# Tuning a minibinder against an Arf-GAP domain-containing protein

The target is an Arf-GAP domain-containing protein from Filibacter tadaridae, or possibly one domain of it.

Target sequence: MVPISIEAFVNKHCKNNPGENPNQLRKNLKQVVKDKKNGETCHNCGQEIWAIGSAVAYQGCFSCLTGEADSSGDYEISEVCWS

Starting 94-residue minibinder: SLREYYRKIEEILADRDSEKVERLIRRLKHLEDVFLKNGFEEKSDSELRFKVNSYVNHIAESTGFDSKEDEQIKKFLKVLEEFKKALVEKVKSQ

Modelled complex:
């Protein structure tokens, strides 16, 4: 996964989706990052959380949220982007 | 059925990067399956609509199909708005 800061992601997402609340998205991202650091896992399969997908959907891993196994081209919040 | 929306999207984006279009369709089909199988136990209509809206917008953004200045992309985004409504109705009816 490619690391991105919370602020960079919020700005990118809300620039393209002006009806969404940037403060709520930022709050959701911060909460999911905290939960991932605390060892919380995907509600569907128990794999590690994908914070970006979980902030805009439900608490899930990359494969449960996307149906894809290869995450190498996708963003993850830098504080929890494991390499 | 939501199959008509996938076909419309493929038709609208026929001249775009086929790998990106295929990925977009796969992610939308998977999103449909996730909502129907995992039964988002939404107690309110507005929460379901918010989640569907946020999921679909993220898929469009993450696959690069979110520019509002392109007339082809505007047609695509209009079909996505119809897809969002149809998915919400399908989830509520099960």
């Amino acid at each position: 996964m490619v690391p991105i800061s919370i602020e960079a992601f919020v700005n990118k997402h809300c620039k393209n989706n002006p009806g969404e609340n940037p403060n709520q998205l930022r709050k959701n991202l911060k909460q999911v990052v905290k939960d991932k650091k605390n060892g919380e896992t995907c509600h569907n399969c128990g794999q590690e959380i994908w914070a970006i997908g979980s902030a805009v959907a439900y608490q899930g891993c990359f494969s449960c949220l996307t149906g894809e196994a290869d995450s190498s081209g996708d963003y993850e919040i830098s504080e929890v982007c494991w390499s | 059925s939501l199959r008509e929306y996938y076909r419309k999207i493929e038709e609208i984006l026929a001249d775009r990067d086929s790998e990106k279009v295929e990925r977009l369709i796969r992610r939308l089909k998977h999103l449909e399956d996730v909502f129907l199988k995992n039964g988002f136990e939404e107690k309110s209509d507005s929460e379901l609509r918010f989640k569907v809206n946020s999921y679909v917008n993220h898929i469009a953004e993450s696959t690069g199909f979110d520019s509002k200045e392109d007339e082809q992309i505007k047609k695509f985004l209009k079909v996505l708005e119809e897809f969002k409504k149809a998915l919400v109705e399908k989830v509520k009816s099960q």

The starting design meets the target with two helices. On binder helix 2, R23, R26 and R27 form salt bridges with the target's acidic E68, and R23 and R27 also reach target D74. Binder H30 hydrogen-bonds to the target backbone, and V34 rests on target Y58. On helix 3, binder S54, Y55 and H58 lie against target V56, A57 and W50 respectively, while binder N57 and E61 hydrogen-bond into the polar patch of target H13, N17 and E20.

The structures and binding effects described here are a prediction model's presumably reasonable guesses, and none has been measured. Each mutant carries one or two swaps in the binder and is compared with the best design so far.

## Helix 2 against the target backbone

With H30N, predicted affinity increases. The histidine hydrogen-bonds to the backbone of target C64 and G67, whereas the asparagine bonds to that of C64 and L65, still resting on T66 and G67. The compact amide may fit this stretch of backbone better, even though binder R27 loses touch with target T66 and binder H58 with target W50. N30 is carried forward.

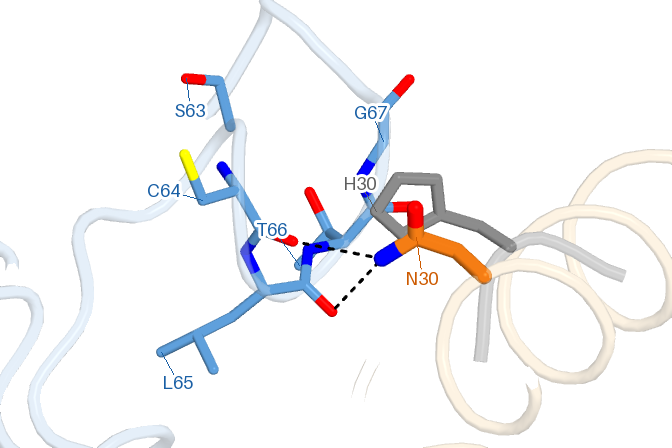
H30N beside target S63 to G67, with the old side chain gray, the new one orange and target residues blue. Dashes in these pictures mark polar contacts in a single prediction; the text follows the consensus of the predictions, so the two can differ.

## The face of helix 3

Pairing Y55L with the loop swap D66I makes predicted affinity much lower, and the model cannot place the binder reliably. Binder Y55 covers target V56, A57 and L65 and hydrogen-bonds to the L65 backbone, while binder D66 only grazes target N16. Losing the tyrosine's ring and hydroxyl is the likelier cause, though the swaps are not separated. Both are dropped.

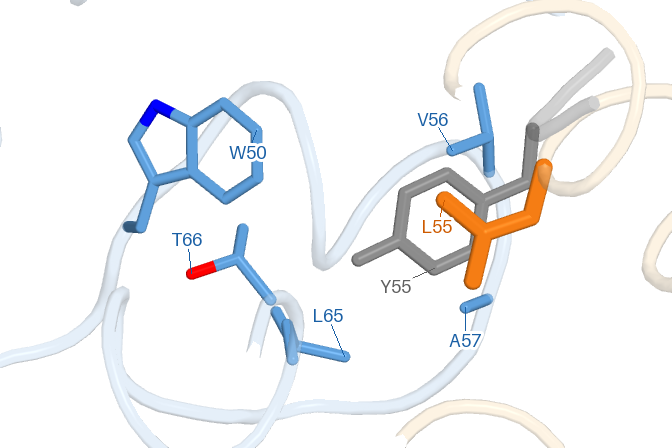
Y55L with target W50, V56, A57, L65 and T66.

S54N sharply decreases predicted affinity, again leaving no dependable binding position. The serine hydrogen-bonds to target E20 while tucked against target V56. Asparagine is also polar but bulkier, so the space probably suits only a small side chain. Serine stays.

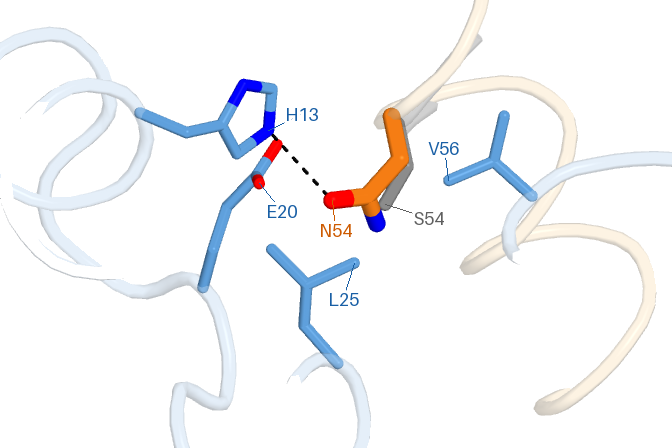
S54N among target H13, E20, L25 and V56.

For K51R, predicted affinity is much higher. The lysine lies against target V56 and A57 and bonds to the backbone of A57. Arginine stays against V56 and bonds to the backbone of both, and binder S54 gains a hydrogen bond to target H13. The broad guanidinium group can donate to neighboring carbonyls at once, which may seat the helix more firmly. This mutant becomes the best design so far.

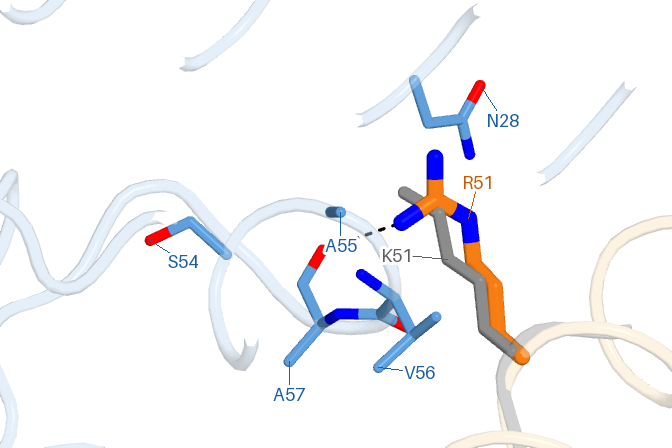
K51R beside target N28 and S54 to A57.

N53R leaves predicted affinity about the same. The asparagine only brushes target E20, while arginine lies along target G19 and E20 and bonds to the backbone of P18 and G19. These added contacts bring no evident benefit, perhaps because pinning down a flexible side chain has its own cost. The swap is not kept.

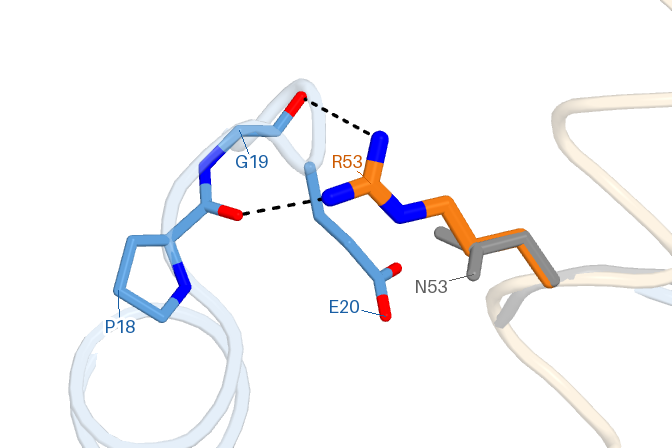
N53R near target P18, G19 and E20.

Predicted affinity decreases steeply with N57Q. The asparagine hydrogen-bonds to target N17 and E20. Glutamine still touches N17 but makes neither bond, and binder S54 loses its bond to target H13. The same amide, one carbon farther out, apparently misses its partners, so N57 remains.

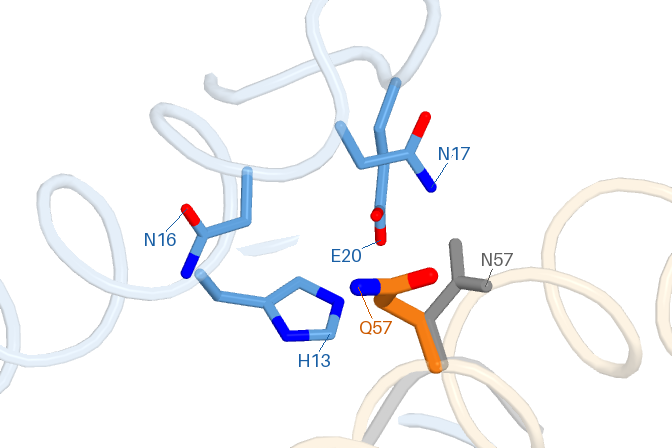
N57Q facing target H13, N16, N17 and E20.

## Outlying contacts and the ends of helix 3

Together, R23K and K68L give essentially unchanged predicted affinity. Lysine at binder position 23 leans on target E68 as the arginine does. In the binder loop, leucine gives up the hydrogen bond from K68 to the backbone of target N16 and finds no lasting partner. Both positions look tolerant, and neither swap is adopted.

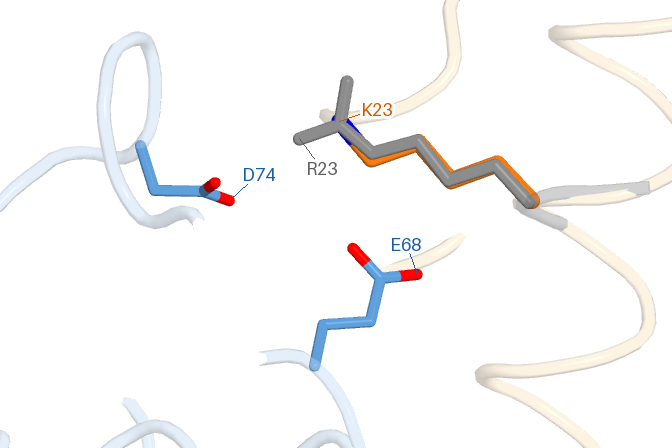
R23K with target E68 and D74.

The mutant with R51Y and E61Y has far lower predicted affinity, and its placement on the target becomes uncertain. It replaces both the arginine that bonds to the backbone of target V56 and A57 and the glutamate that bonds to target H13 and N17. Stiff, bulky rings may suit these polar sites poorly, but either swap could be responsible. Both are discarded.

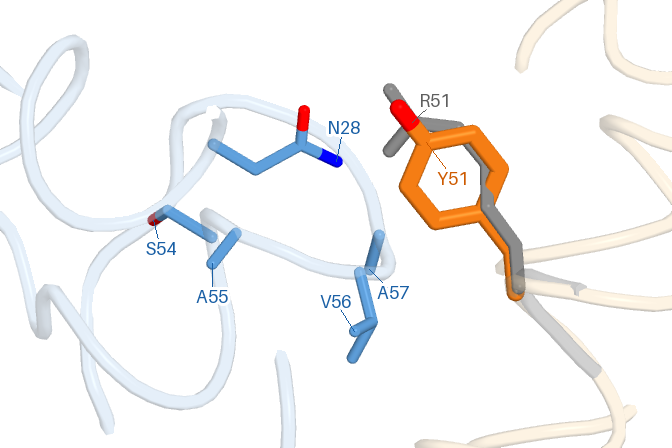
R51Y, overlaid on the earlier design's pose, with target N28 and S54 to A57.

Predicted affinity is higher when F50W is combined with E61D. Tryptophan covers the same target residues as phenylalanine, Q24, L25 and V56, with a larger ring. The shorter aspartate keeps the bond to target N17, gives up the one to H13 and settles against N16. Binder F40 also loses contact with target Y58. A snugger fit at either swapped position could explain the gain, and both swaps enter the best design so far.

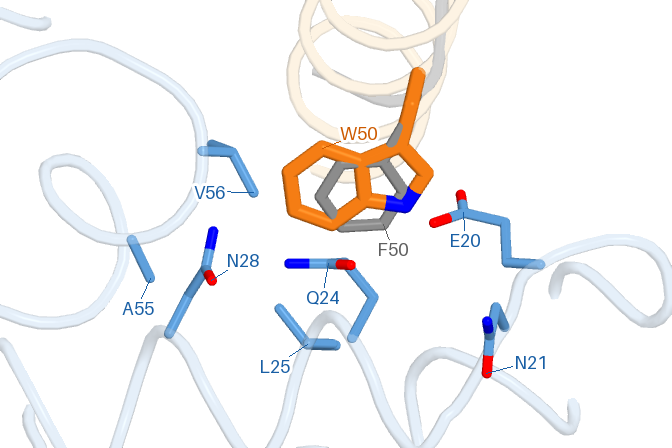
F50W among target E20, N21, Q24, L25, N28, A55 and V56.

R27V makes little difference to predicted affinity. The arginine rests on target E68 and forms a salt bridge with D74, whereas valine only skims target T66 and E68. Binder R23 now forms salt bridges with E68 and D74 and bonds to the backbone of target D70, which may compensate. R27 is retained.

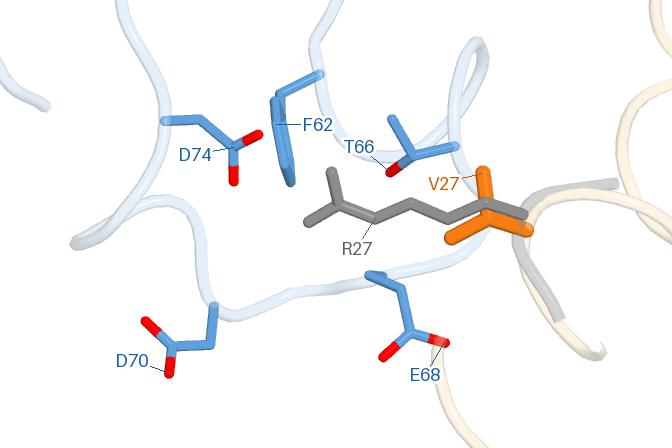
R27V near target F62, T66, E68, D70 and D74.

W50E decreases predicted affinity. Where the binder's tryptophan covers target Q24, L25 and V56, glutamate makes only faint contact with N21 and Q24. The bond from binder S54 to target H13 also disappears. A charged group is probably poor cover for this largely nonpolar patch, and the tryptophan stays.

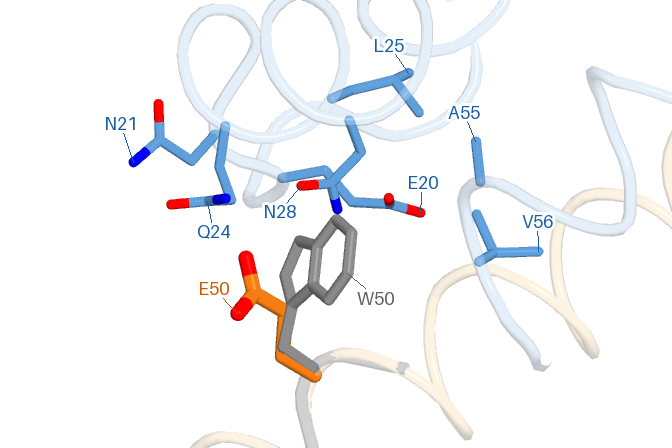
W50E with target E20, N21, Q24, L25, N28, A55 and V56.

With R51H and D61S, predicted affinity is lower. Histidine keeps the packing and backbone bond at target V56 but not the bond at A57. Serine loses the aspartate's bond to target N17 and only brushes N16 and N17, and binder S54 no longer bonds to target H13. Both replacements are shorter and may simply lack reach, though their shares of the loss are unknown. Neither is kept.

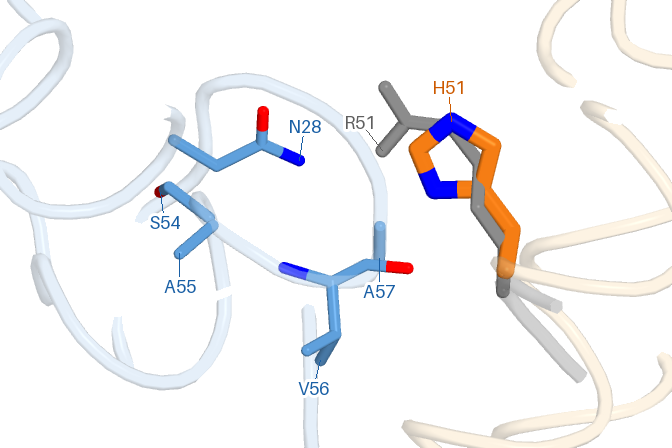
R51H beside target N28 and S54 to A57.

K68E has no clear effect on predicted affinity. The binder's lysine bonds to the backbone of target N16, and the glutamate has no consistent target contact. As the earlier leucine suggests, this loop bond seems to contribute little, even with the charge reversed. The swap is set aside.

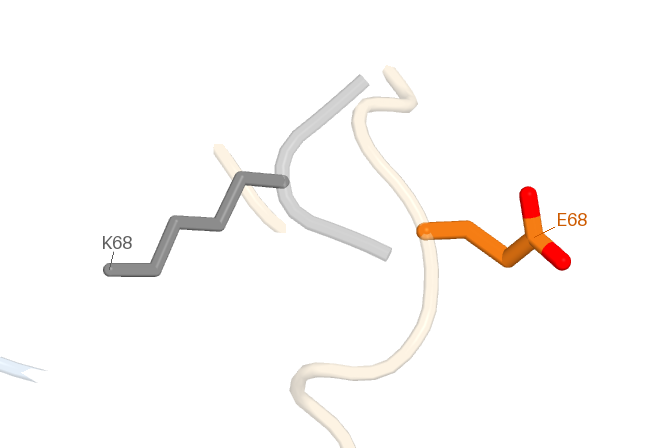
K68E, with the old binder overlaid on the new pose and no target residue near enough to draw.

## Helix 3 over target V56 and N17

Combining Y55R with D61S greatly decreases predicted affinity. Arginine keeps the tyrosine's contacts with target W50 and V56 but loses A57 and the bond to the L65 backbone, while the serine holds no stable target contact. The rest of the interface shifts too. Binder N30 trades its backbone bond at target C64 for one at T66, N53 gains a bond to target E20, and H58 and K68 let go of target I52 and N16. The drop exceeds that of the other D61S mutant, which points toward Y55R without isolating it. Both swaps are dropped.

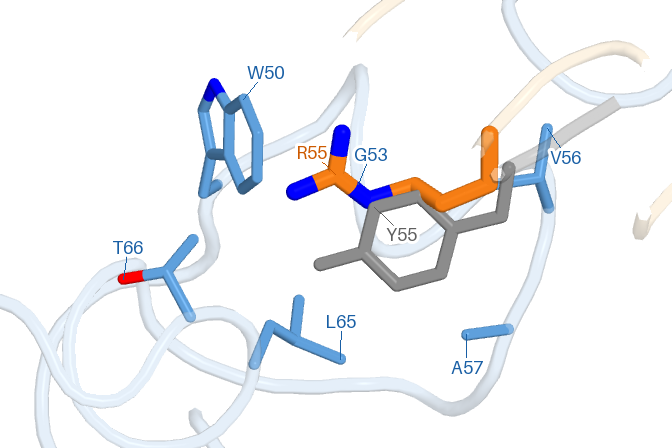
Y55R with target W50, G53, V56, A57, L65 and T66.

R26E with R51L yields much lower predicted affinity and no trustworthy arrangement of the complex. The first swap replaces a salt bridge to target E68 with a like charge that may repel it. The second removes the group that bonds to the backbone of target V56 and A57. Either could do the damage, and both arginines remain.

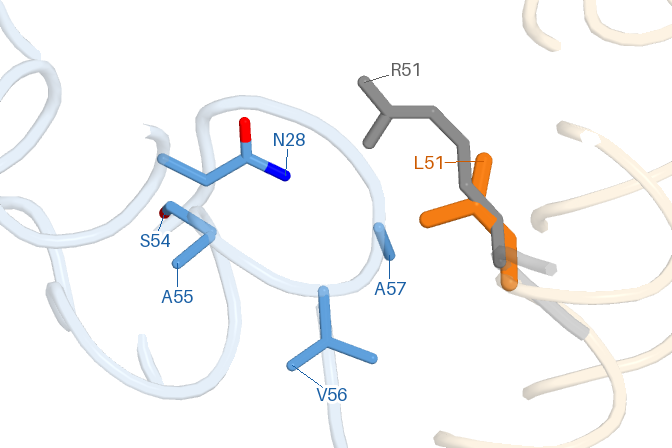
R51L beside target N28 and S54 to A57.

Under N57V, predicted affinity decreases. Valine touches target N17 but cannot make the asparagine's hydrogen bonds to N17 and E20. Binder S54 loses its bond to target H13, and binder H58 parts from target I52. Binder N53 picks up a bond to E20, which may explain why the loss is smaller than with glutamine. Asparagine is kept.

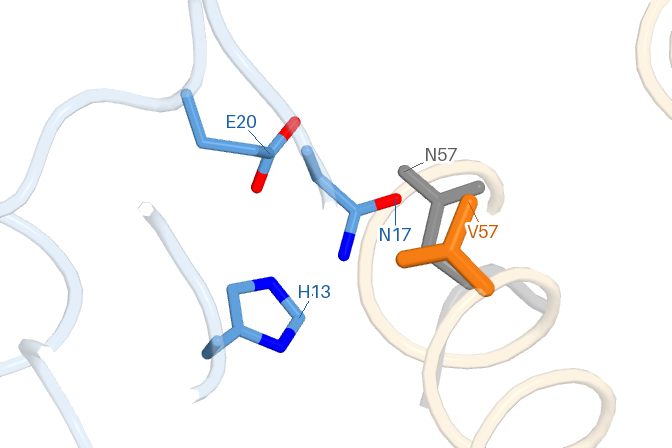
N57V facing target H13, N17 and E20.

Predicted affinity is far lower for W50N. Asparagine holds no lasting contact with the target, giving up the tryptophan's cover of Q24, L25 and V56, and binder S54 again loses its bond to target H13. Since a neutral polar residue fares badly as well as a charged one, the missing aromatic surface is the likely cause. The tryptophan stays.

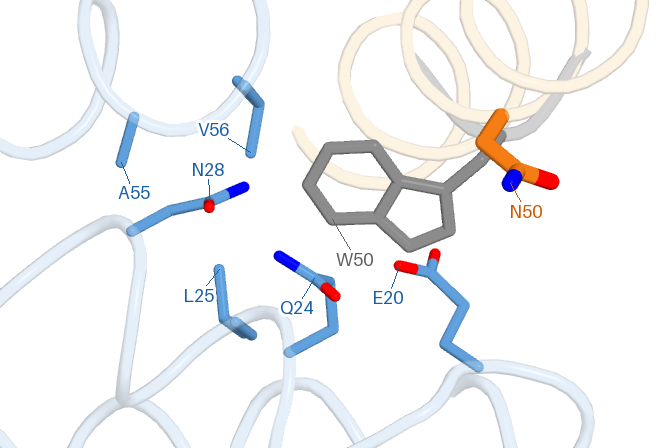
W50N with target E20, Q24, L25, N28, A55 and V56.

## The whole interface

The best design overall carries H30N, F50W, K51R and E61D. Its predicted affinity is much higher than the starting design's, and its interface is modelled with confidence.

Final sequence: SLREYYRKIEEILADRDSEKVERLIRRLKNLEDVFLKNGFEEKSDSELRWRVNSYVNHIADSTGFDSKEDEQIKKFLKVLEEFKKALVEKVKSQ

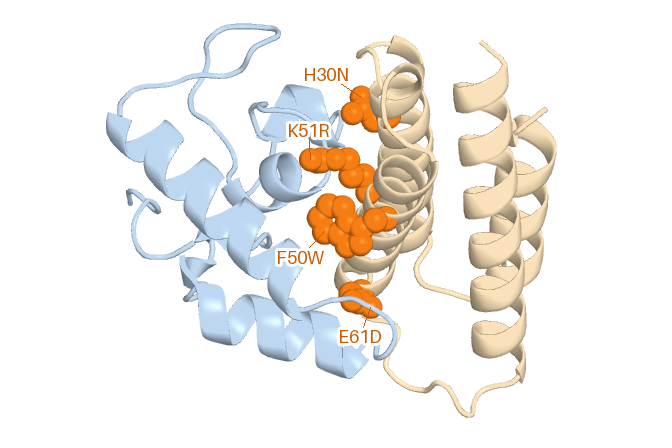
The final complex, with the target pale blue, the binder pale orange and the side chains that differ from the start as orange spheres.

The predictions favor a binder whose helix 3 closely surrounds target V56. That means an aromatic residue at binder position 50 to cover target Q24, L25 and V56, and arginine at 51 to bond with the backbone of V56 and A57. The target's polar patch is best met by a small serine at 54 for H13 and E20, and by asparagine at 57 for N17 and E20. On helix 2, asparagine at 30 suits the backbone of target C64 and L65.

The predictions also lean toward tyrosine at binder position 55, a carboxylate at 61 and arginine at 26 opposite target E68, though these positions change only in paired swaps. Binder positions 23, 27, 53 and 68 tolerate the swaps tried without a predicted gain. The changes to avoid are nonaromatic polar residues at 50, extra bulk at 54, and replacements at 51 or 57 that cannot reach the same hydrogen-bond partners.